# Designing a minibinder against a Methanocella DUF2240 protein

This site on a DUF2240 family protein from Methanocella poses a mixed chemical problem. Its helices present aliphatic side chains and tyrosines, its loops expose polar backbone, and lysines occur in both. A binder has to cover the greasy surface without stranding polar groups away from water.

Target sequence: MSDLELAVARAFQLRGKSRLNRTEFTFALAYELKWFTPEESKDVLDAALKQGLLKEEGGKLAPTFNVKGVVVPADFKPGMAILEKKSLFDRTLDLLASAGIDRATALEMIGKKQKEYGGLVTPEVAALIIAKEKKLNIEPYVDEAYRQVLEKKY

Starting binder: EEEEEEEEEEEEDEDDEERAEKLIRRFKEVYEEYKKNRDPDSPEYKRIIRRRRRLRRRASRLFKKGKIASRKTRNKLREATIHFLLGPV

This is the structural model for those sequences.
């Protein structure tokens, strides 16, 4: 069972309803479970619809699988990798946006950081250095950033 | 920006490939010391951080010259520095 299936199941289990509107679903993920930002929760919803885990009829969402039978581990903490198609770079931009740094400003800061290091850092690593300087939690991204450096040929 | 710096050969006793290899070894040594000295208040830890900063600056200057011949060596140097840049420090 995928992490996305587990996240969907938990949102419905938490609310105790067989159907939720979009606001109820995203609220459960963002404010009750606190797994994602509100914007990330909308991305999770869209992914679940695209993958056929949810269907939407009459403004209400319903799961396409049996959520009551799903056992979600107590220590389950999904990350944004649940979406699979969002690049590491886009996720680092989202992280900086969560600290109030808009996309245009973040891109400028990343460019300046890369020049400071003379080509030692990728754009993703530069973004994570900036996030670390802003005291943001970069731990979820470190292993992936490391693997990207090993796989890229500079 | 896709514009590459033009390379200029320099007359030196030691080529930039050898300089890069030395830096890689020094980063590895410092990383091994870091793994053993995790107390951020200790003088050993503070020395490790200062040495990594000096080595990082040297690596940046060497990369800006654009004269490290081997792509493999360039990637190894990037790899050696990333643990410092993204680590808990």
């Amino acid at each position: 069972m995928s992490d996305l299936e587990l996240a969907v199941a938990r949102a419905f289990q938490l609310r105790g309803k067989s159907r939720l509107n979009r606001t109820e679903f995203t609220f459960a993920l963002a404010y009750e479970l606190k797994w994602f930002t509100p914007e990330e929760s909308k991305d999770v919803l869209d992914a679940a619809l695209k993958q056929g885990l949810l269907k939407e009829e009459g403004g209400k969402l319903a799961p396409t699988f049996n959520v009551k039978g799903v056992v979600v581990p107590a220590d389950f903490k999904p990350g944004m990798a649940i979406l699979e198609k969002k690049s590491l770079f886009d996720r680092t931009l989202d992280l900086l946006a969560s600290a109030g740094i808009d996309r245009a400003t973040a891109l400028e800061m990343i460019g300046k950081k890369q020049k400071e290091y003379g080509g030692l850092v990728t754009p993703e690593v530069a973004a994570l250095i900036i996030a670390k300087e802003k005291k943001l939690n970069i731990e979820p991204y470190v292993d992936e950033a490391y693997r990207q450096v090993l796989e890229k040929k500079y | 920006e896709e514009e590459e710096e033009e390379e200029e050969e320099e007359e030196e006793d030691e080529d930039d490939e050898e300089r890069a290899e030395k830096l890689i070894r020094r980063f590895k040594e410092v990383y091994e010391e870091y793994k053993k000295n995790r107390d951020p208040d200790s003088p050993e830890y503070k020395r490790i951080i200062r040495r990594r900063r000096r080595l990082r600056r040297r690596a940046s200057r060497l990369f800006k010259k654009g004269k490290i011949a081997s792509r493999k060596t360039r990637n190894k140097l990037r790899e050696a520095t990333i643990h410092f840049l993204l680590g808990p420090v």

All structures and binding changes here are computational predictions rather than observations.

The 89-residue binder meets the target with helices 2 and 3. Every residue numbered above 100 is the target's, and the rest are the binder's. Each mutant is compared with its parent, the best design so far, and its mutations carry forward only where stated.

## Mutant 1

R71F, R78M and I82L alter helix 3. R71 touches target Y154, R78 hydrogen-bonds to the G119 backbone and rests on L120, and I82 sits among V125, A145, Y146 and V149. The mutant is predicted to bind less favorably than the parent. Its placement is uncertain, but methionine cannot reproduce arginine's hydrogen bond, a plausible cost.

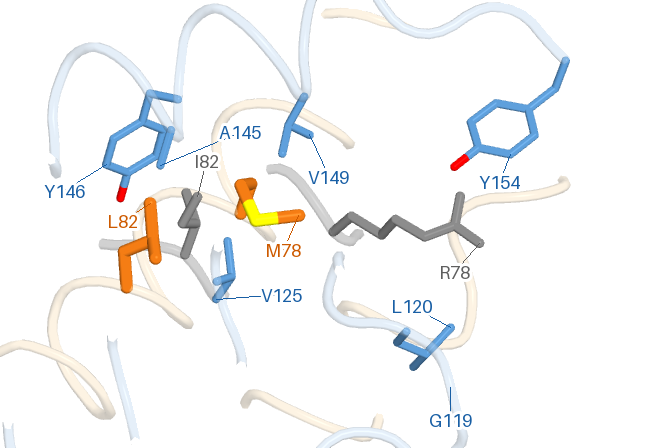
I82L and R78M, with old side chains gray and new ones orange, near target G119, L120, V125 and Y146 in blue. Each close-up shows one of several predicted models, with close polar atoms joined by dashes; only those that persist from model to model count as bonds in the text.

## Mutant 2

S60L replaces a helix 2 serine against target Y117, and L86F a helix 3 leucine among V125, L128, I138 and V142. The mutant shows reduced predicted binding. No reliable complex emerges, though the ring may be too bulky for that aliphatic pocket.

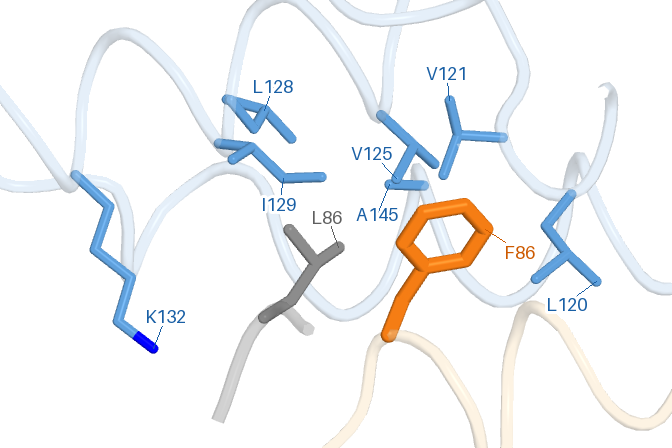
L86F, overlaid on the parent's pose, near target V125, L128 and I129.

## Mutant 3

E1R, E79Q, H83F and G87A come together. E1 has no lasting contact, E79 touches target Y146 and L150, H83 touches Y146, and the G87 backbone hydrogen-bonds to K132. The interface is expected to weaken. With no trustworthy structure, the cause stays open.

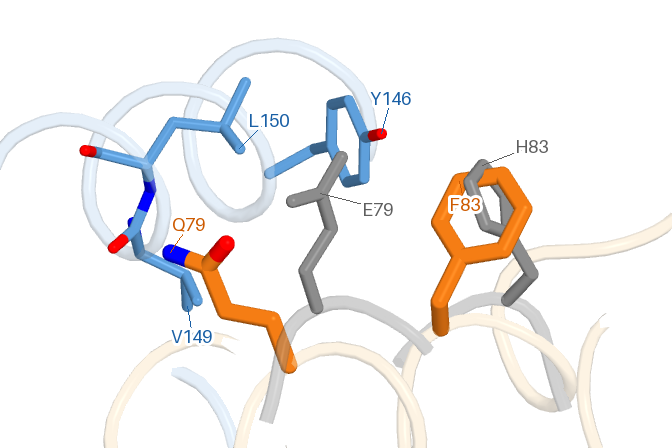
E79Q and H83F, overlaid on the parent's pose, beside target Y146, V149 and L150.

## Mutant 4

R71N, R78I, I82V and F84L all lie in helix 3. R71 meets target Y154, R78 the G119–L120 loop, and I82 the patch around V125 and Y146, while F84 has no regular partner. The mutant's modelled binding is less favorable than the parent's. Its geometry is unresolved, but losing R78's hydrogen bond is again a suspect.

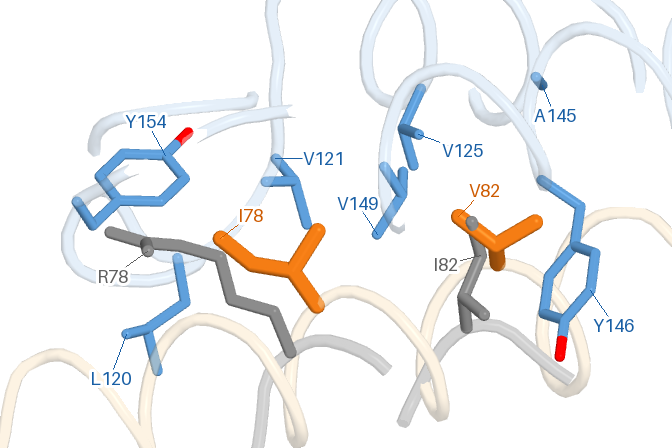
I82V and R78I near target L120, V125 and Y146.

## Mutant 5

S60T and K65R change helix 2, and L85F changes helix 3. S60 touches target Y117, L85 touches Y117 and I129, and K65 makes no stable contact. The mutant shows greatly improved predicted binding and becomes the parent.

F85 keeps leucine's partners, also reaches L120 and V121, and hydrogen-bonds to K132 through its backbone. T60 stays on Y117, R65 remains free, and binder R56 leaves Y117. Fuller burial of nonpolar surface may explain the gain, though no mutation is tested alone.

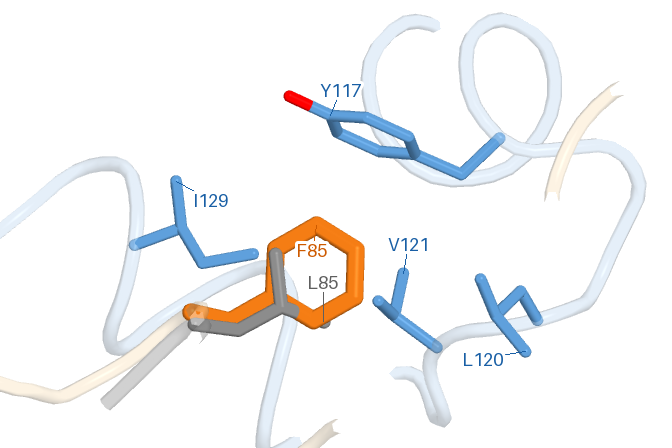
L85F among target Y117, L120, V121 and I129.

## Mutant 6

A59L enlarges a helix 2 alanine that grazes target L120. E79I replaces a glutamate that hydrogen-bonds to Y146 and lies against it and L150. The interface is predicted to become much weaker. The new contacts are unclear. Leucine may crowd the loop, and β-branched isoleucine may suit helix 3 poorly.

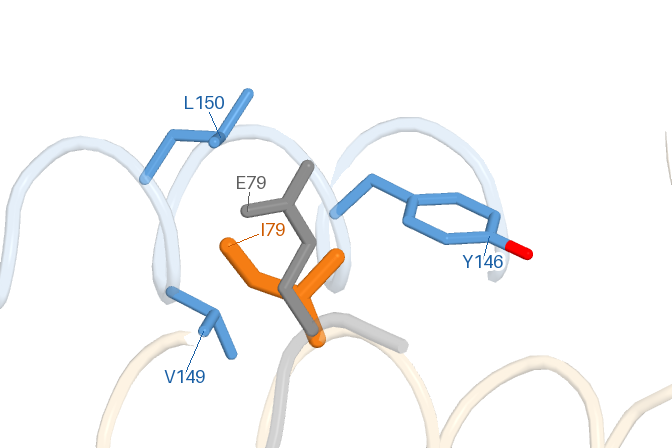
E79I beside target Y146, V149 and L150.

## Mutant 7

I82A, F85L and G87A cluster at the end of helix 3. I82 touches target V125, A145 and Y146, F85 spans Y117, L120, V121 and I129, and the F85 and G87 backbones bond to K132. The mutant is predicted to bind more favorably, making it the new parent.

A82 retains V125 and Y146, L85 retains Y117 and I129, and both K132 bonds survive. Binder R56 regains Y117 and R78 reaches V149, while R71 and E79 lose hydrogen bonds. Smaller side chains may let the helix seat better, and phenylalanine at 85 appears dispensable here.

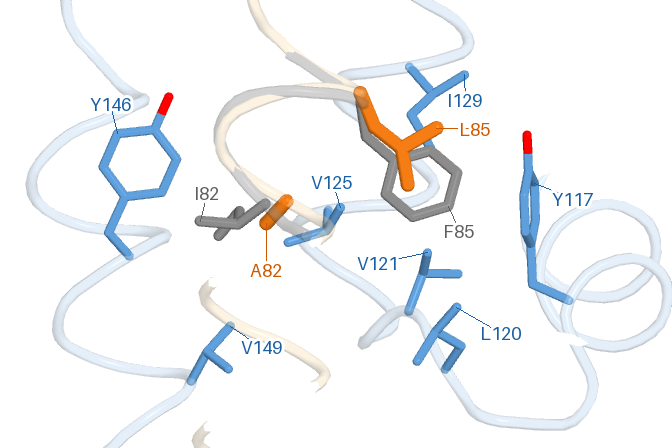
F85L and I82A near target Y117, V125, I129 and Y146.

## Mutant 8

N75I and R78Y replace two polar residues of helix 3. N75 touches target L150, while R78 bonds to the G119 backbone and contacts L120 and V149. The mutant shows sharply reduced predicted binding. It cannot be placed reliably, but a rigid tyrosine probably mimics arginine's reach and hydrogen bonding poorly.

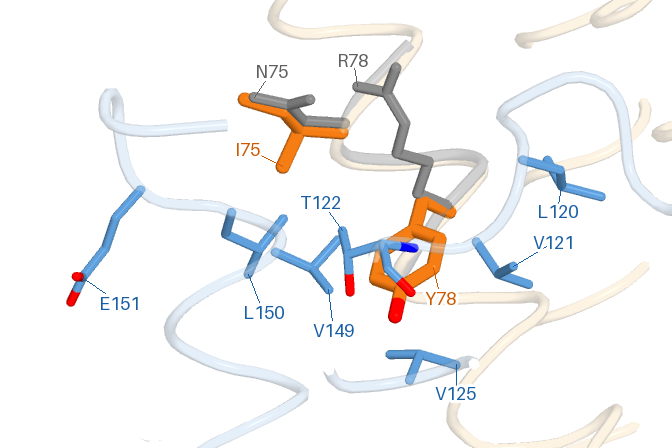
R78Y and N75I, overlaid on the parent's pose, near target L120, V149 and L150.

## Mutant 9

N75L and T81A alter residues resting on target L150 and L120, respectively. The interface is expected to become weaker. L75 meets Y154 instead of L150, while A81 keeps L120. That shift may be unfavorable, although the contacts do not separate the two effects.

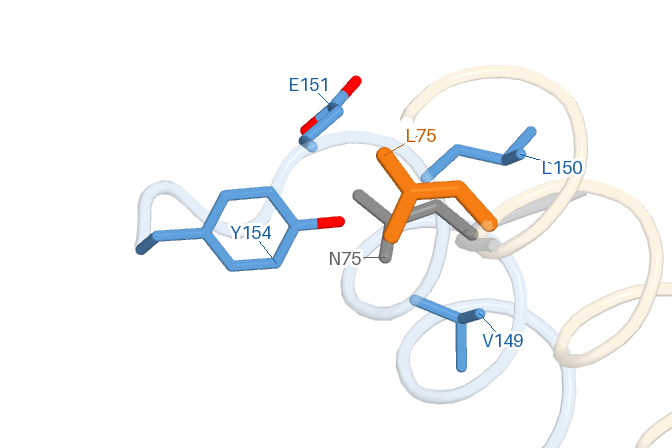
N75L near target V149, L150 and Y154.

## Mutant 10

R56Y, F63N, R71E and N75Y span both helices. R56 touches target Y117, F63 covers G119 and L120, R71 brushes K152 and Y154, and N75 touches L150. The mutant's computed binding is far less favorable than the parent's. No dependable arrangement results, and losing the aromatic cover over the loop is one possible cause.

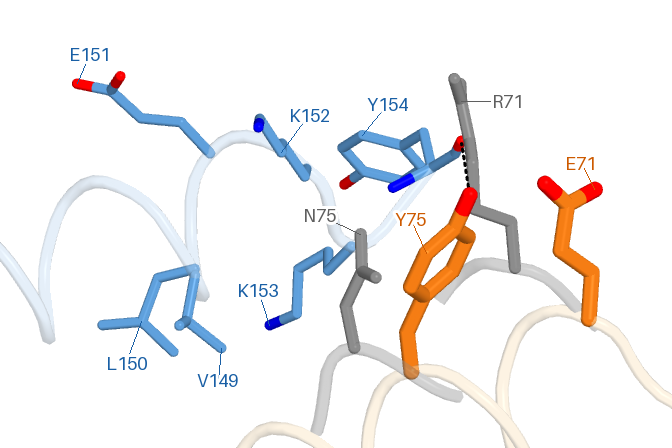
N75Y and R71E near target L150, K152 and Y154.

## Mutant 11

F63H, E79S and L86F affect three patches. F63 lies on target G119 and L120, E79 on L150, and L86 among V125, L128, I129, I138 and V142. The mutant shows much poorer computed binding. Its structure is doubtful, but a more polar ring at 63 and crowding at 86 could both contribute.

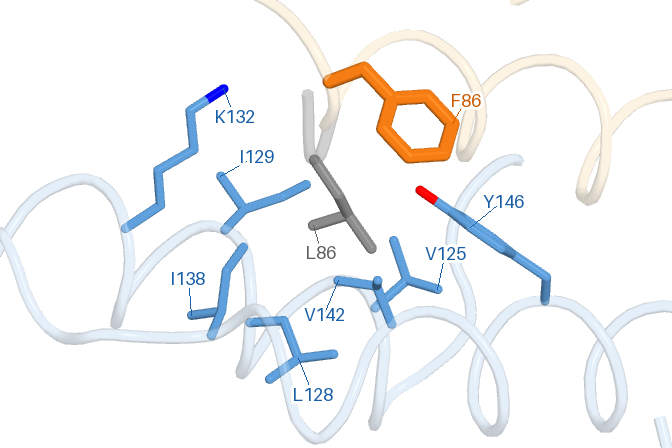
L86F, overlaid on the parent's pose, among target V125, L128, I138 and V142.

## Mutant 12

E33Q changes a helix 1 residue outside the interface, and K64R a helix 2 lysine against target G118. The interface is predicted to be about as strong as before, so the parent stays. R64 hydrogen-bonds to the K115 and E116 backbones, perhaps merely replacing bonds to water.

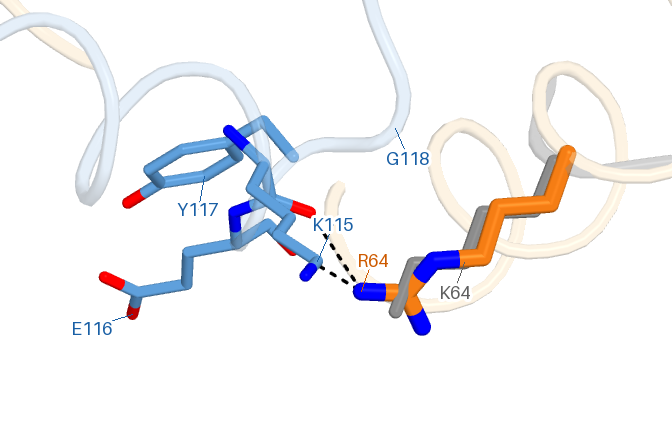
K64R beside target K115, E116 and G118.

## Mutant 13

N75H, H83N and L86Y run along helix 3. N75 touches target L150, H83 touches Y146, and L86 fills the aliphatic pocket. The mutant is predicted to bind far less favorably than the parent.

Y86 meets V142 and Y146 and hydrogen-bonds to D143, but abandons V125, L128, I129 and I138. H75 keeps L150, and N83 only skims Y146. The new bond probably cannot repay the cost of vacating the pocket.

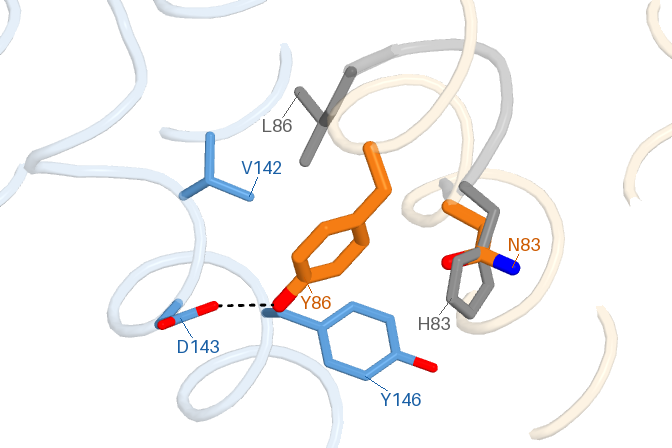
L86Y and H83N, with the parent overlaid on the new pose, near target V142, D143 and Y146.

## Mutant 14

T81A and H83K replace helix 3 residues lying on target L120 and Y146, respectively. The mutant shows improved predicted binding and becomes the parent.

Both positions keep their partners and binder L77 leaves L120, so contacts do not explain the gain. Alanine and lysine both favor helices more than the residues they replace, which may help. T81A also appears in mutant 9, hinting that N75L is the liability there.

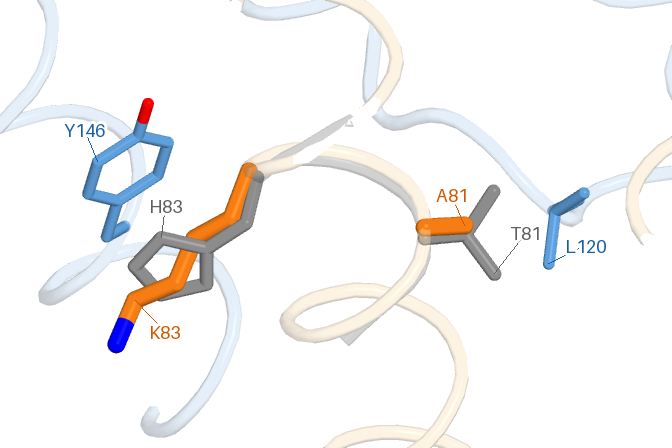
T81A and H83K against target L120 and Y146.

## Mutant 15

R56Y, R74K, E79V and K83D replace four charged residues. R56 touches target Y117, R74 grazes Y154, E79 touches L150 and K83 touches Y146. The interface is expected to weaken greatly.

V79 contacts Y146, V149 and L150, and D83 hydrogen-bonds to Y146. However, Y56 makes only glancing contact, K74 disengages, and binder R78 loses a bond to the Y154 backbone. Valine and aspartate are poor helix formers, which may outweigh their added contacts.

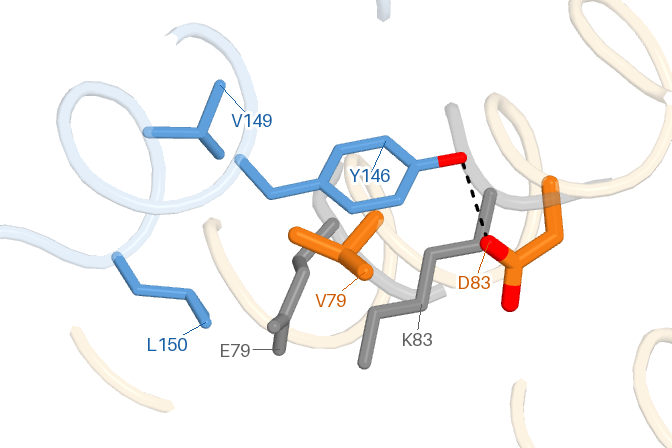
E79V and K83D beside target Y146, V149 and L150.

## Mutant 16

R56V shortens a side chain on target Y117. N75Q lengthens one that touches V149 and L150 and bonds to the L150 and K152 backbones. The mutant's modelled binding is about as favorable as that of the parent, which is retained. V56 still meets Y117 and Q75 bonds to the V149 and K152 backbones, so both roles seem preserved.

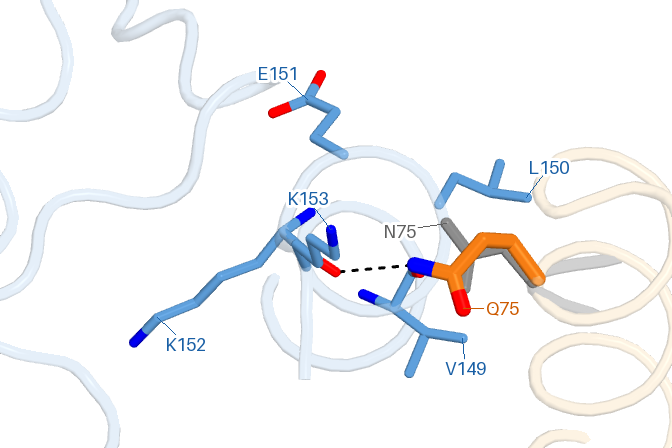
N75Q near target V149, L150 and K152.

## Mutant 17

E44K, R52M, A69K and E79L each change a charge. E44 and A69 lack persistent contacts, R52 in helix 2 sits near the likewise positive target K132, and E79 touches L150. The mutant shows improved computed binding, and all four mutations are kept.

L79 lies against both Y146 and L150, and binder L86 regains V125. K44, M52 and K69 have no regular partners. Better nonpolar packing and relief of repulsion are both plausible contributors.

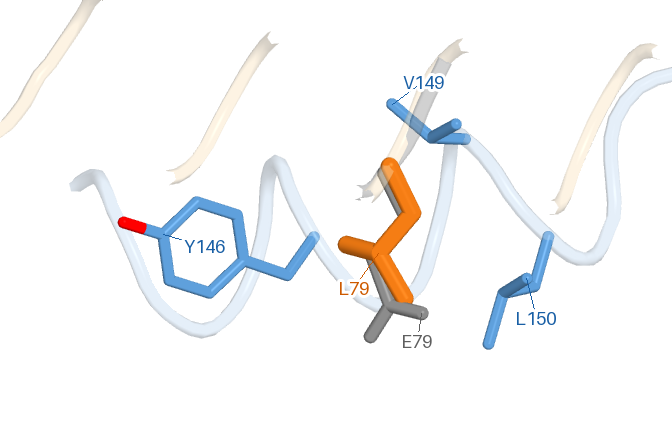
E79L beside target Y146, V149 and L150.

## Mutant 18

F63L, R71K and R78K each preserve hydrophobicity or charge. F63 covers target G119 and L120, R71 touches K153, and R78 bonds to the G119 backbone while contacting L120 and Y154. The interface is predicted to become much weaker.

L63 and K78 retain only L120, and K71 just brushes K152. The loop seems to need the breadth of phenylalanine, the guanidinium group of arginine, or both.

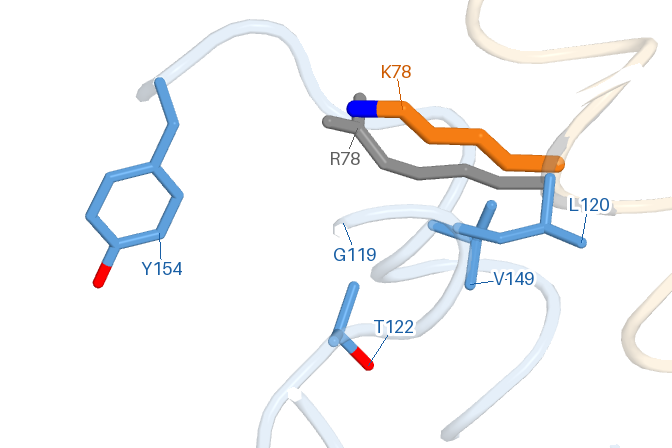
R78K near target G119, L120 and Y154.

## The resulting design

Mutant 17 is the best overall, with far better predicted binding than the start and a confidently modelled interface. It carries E44K, R52M, S60T, K65R, A69K, E79L, T81A, I82A, H83K and G87A.

Final sequence: EEEEEEEEEEEEDEDDEERAEKLIRRFKEVYEEYKKNRDPDSPKYKRIIRRMRRLRRRATRLFKRGKIKSRKTRNKLRLAAAKFLLAPV

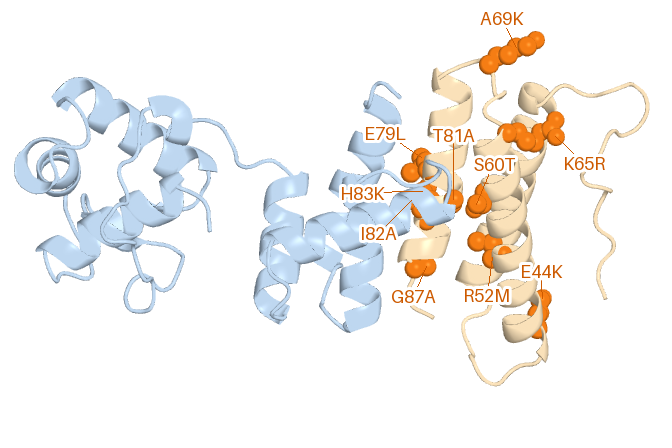
The final complex, with the target pale blue, the binder pale orange and side chains that differ from the start as orange spheres.

## What this target wants

The predictions favor a compact nonpolar face on helix 3, although mutations arrive in groups and individual roles are inferred. Binder L86 fills the pocket of target V125, L128, I129, I138 and V142. Leucine or phenylalanine at 85 covers Y117 and I129, L79 and K83 lie on Y146, and alanines suffice at 81 and 82.

Around that face, the favored designs keep F63 and R78 on the target's G119–L120 loop, with T60 against Y117. An amide at 75, either asparagine or glutamine, bonds to target backbone, while the binder backbone at 85 and 87 engages K132.

The predictions argue against aromatics at 86, bulky hydrophobes at 75, and replacing F63 or R78, even conservatively. More tentatively, they disfavor poor helix formers at 79 and 83, and a positive charge at 52 beside target K132.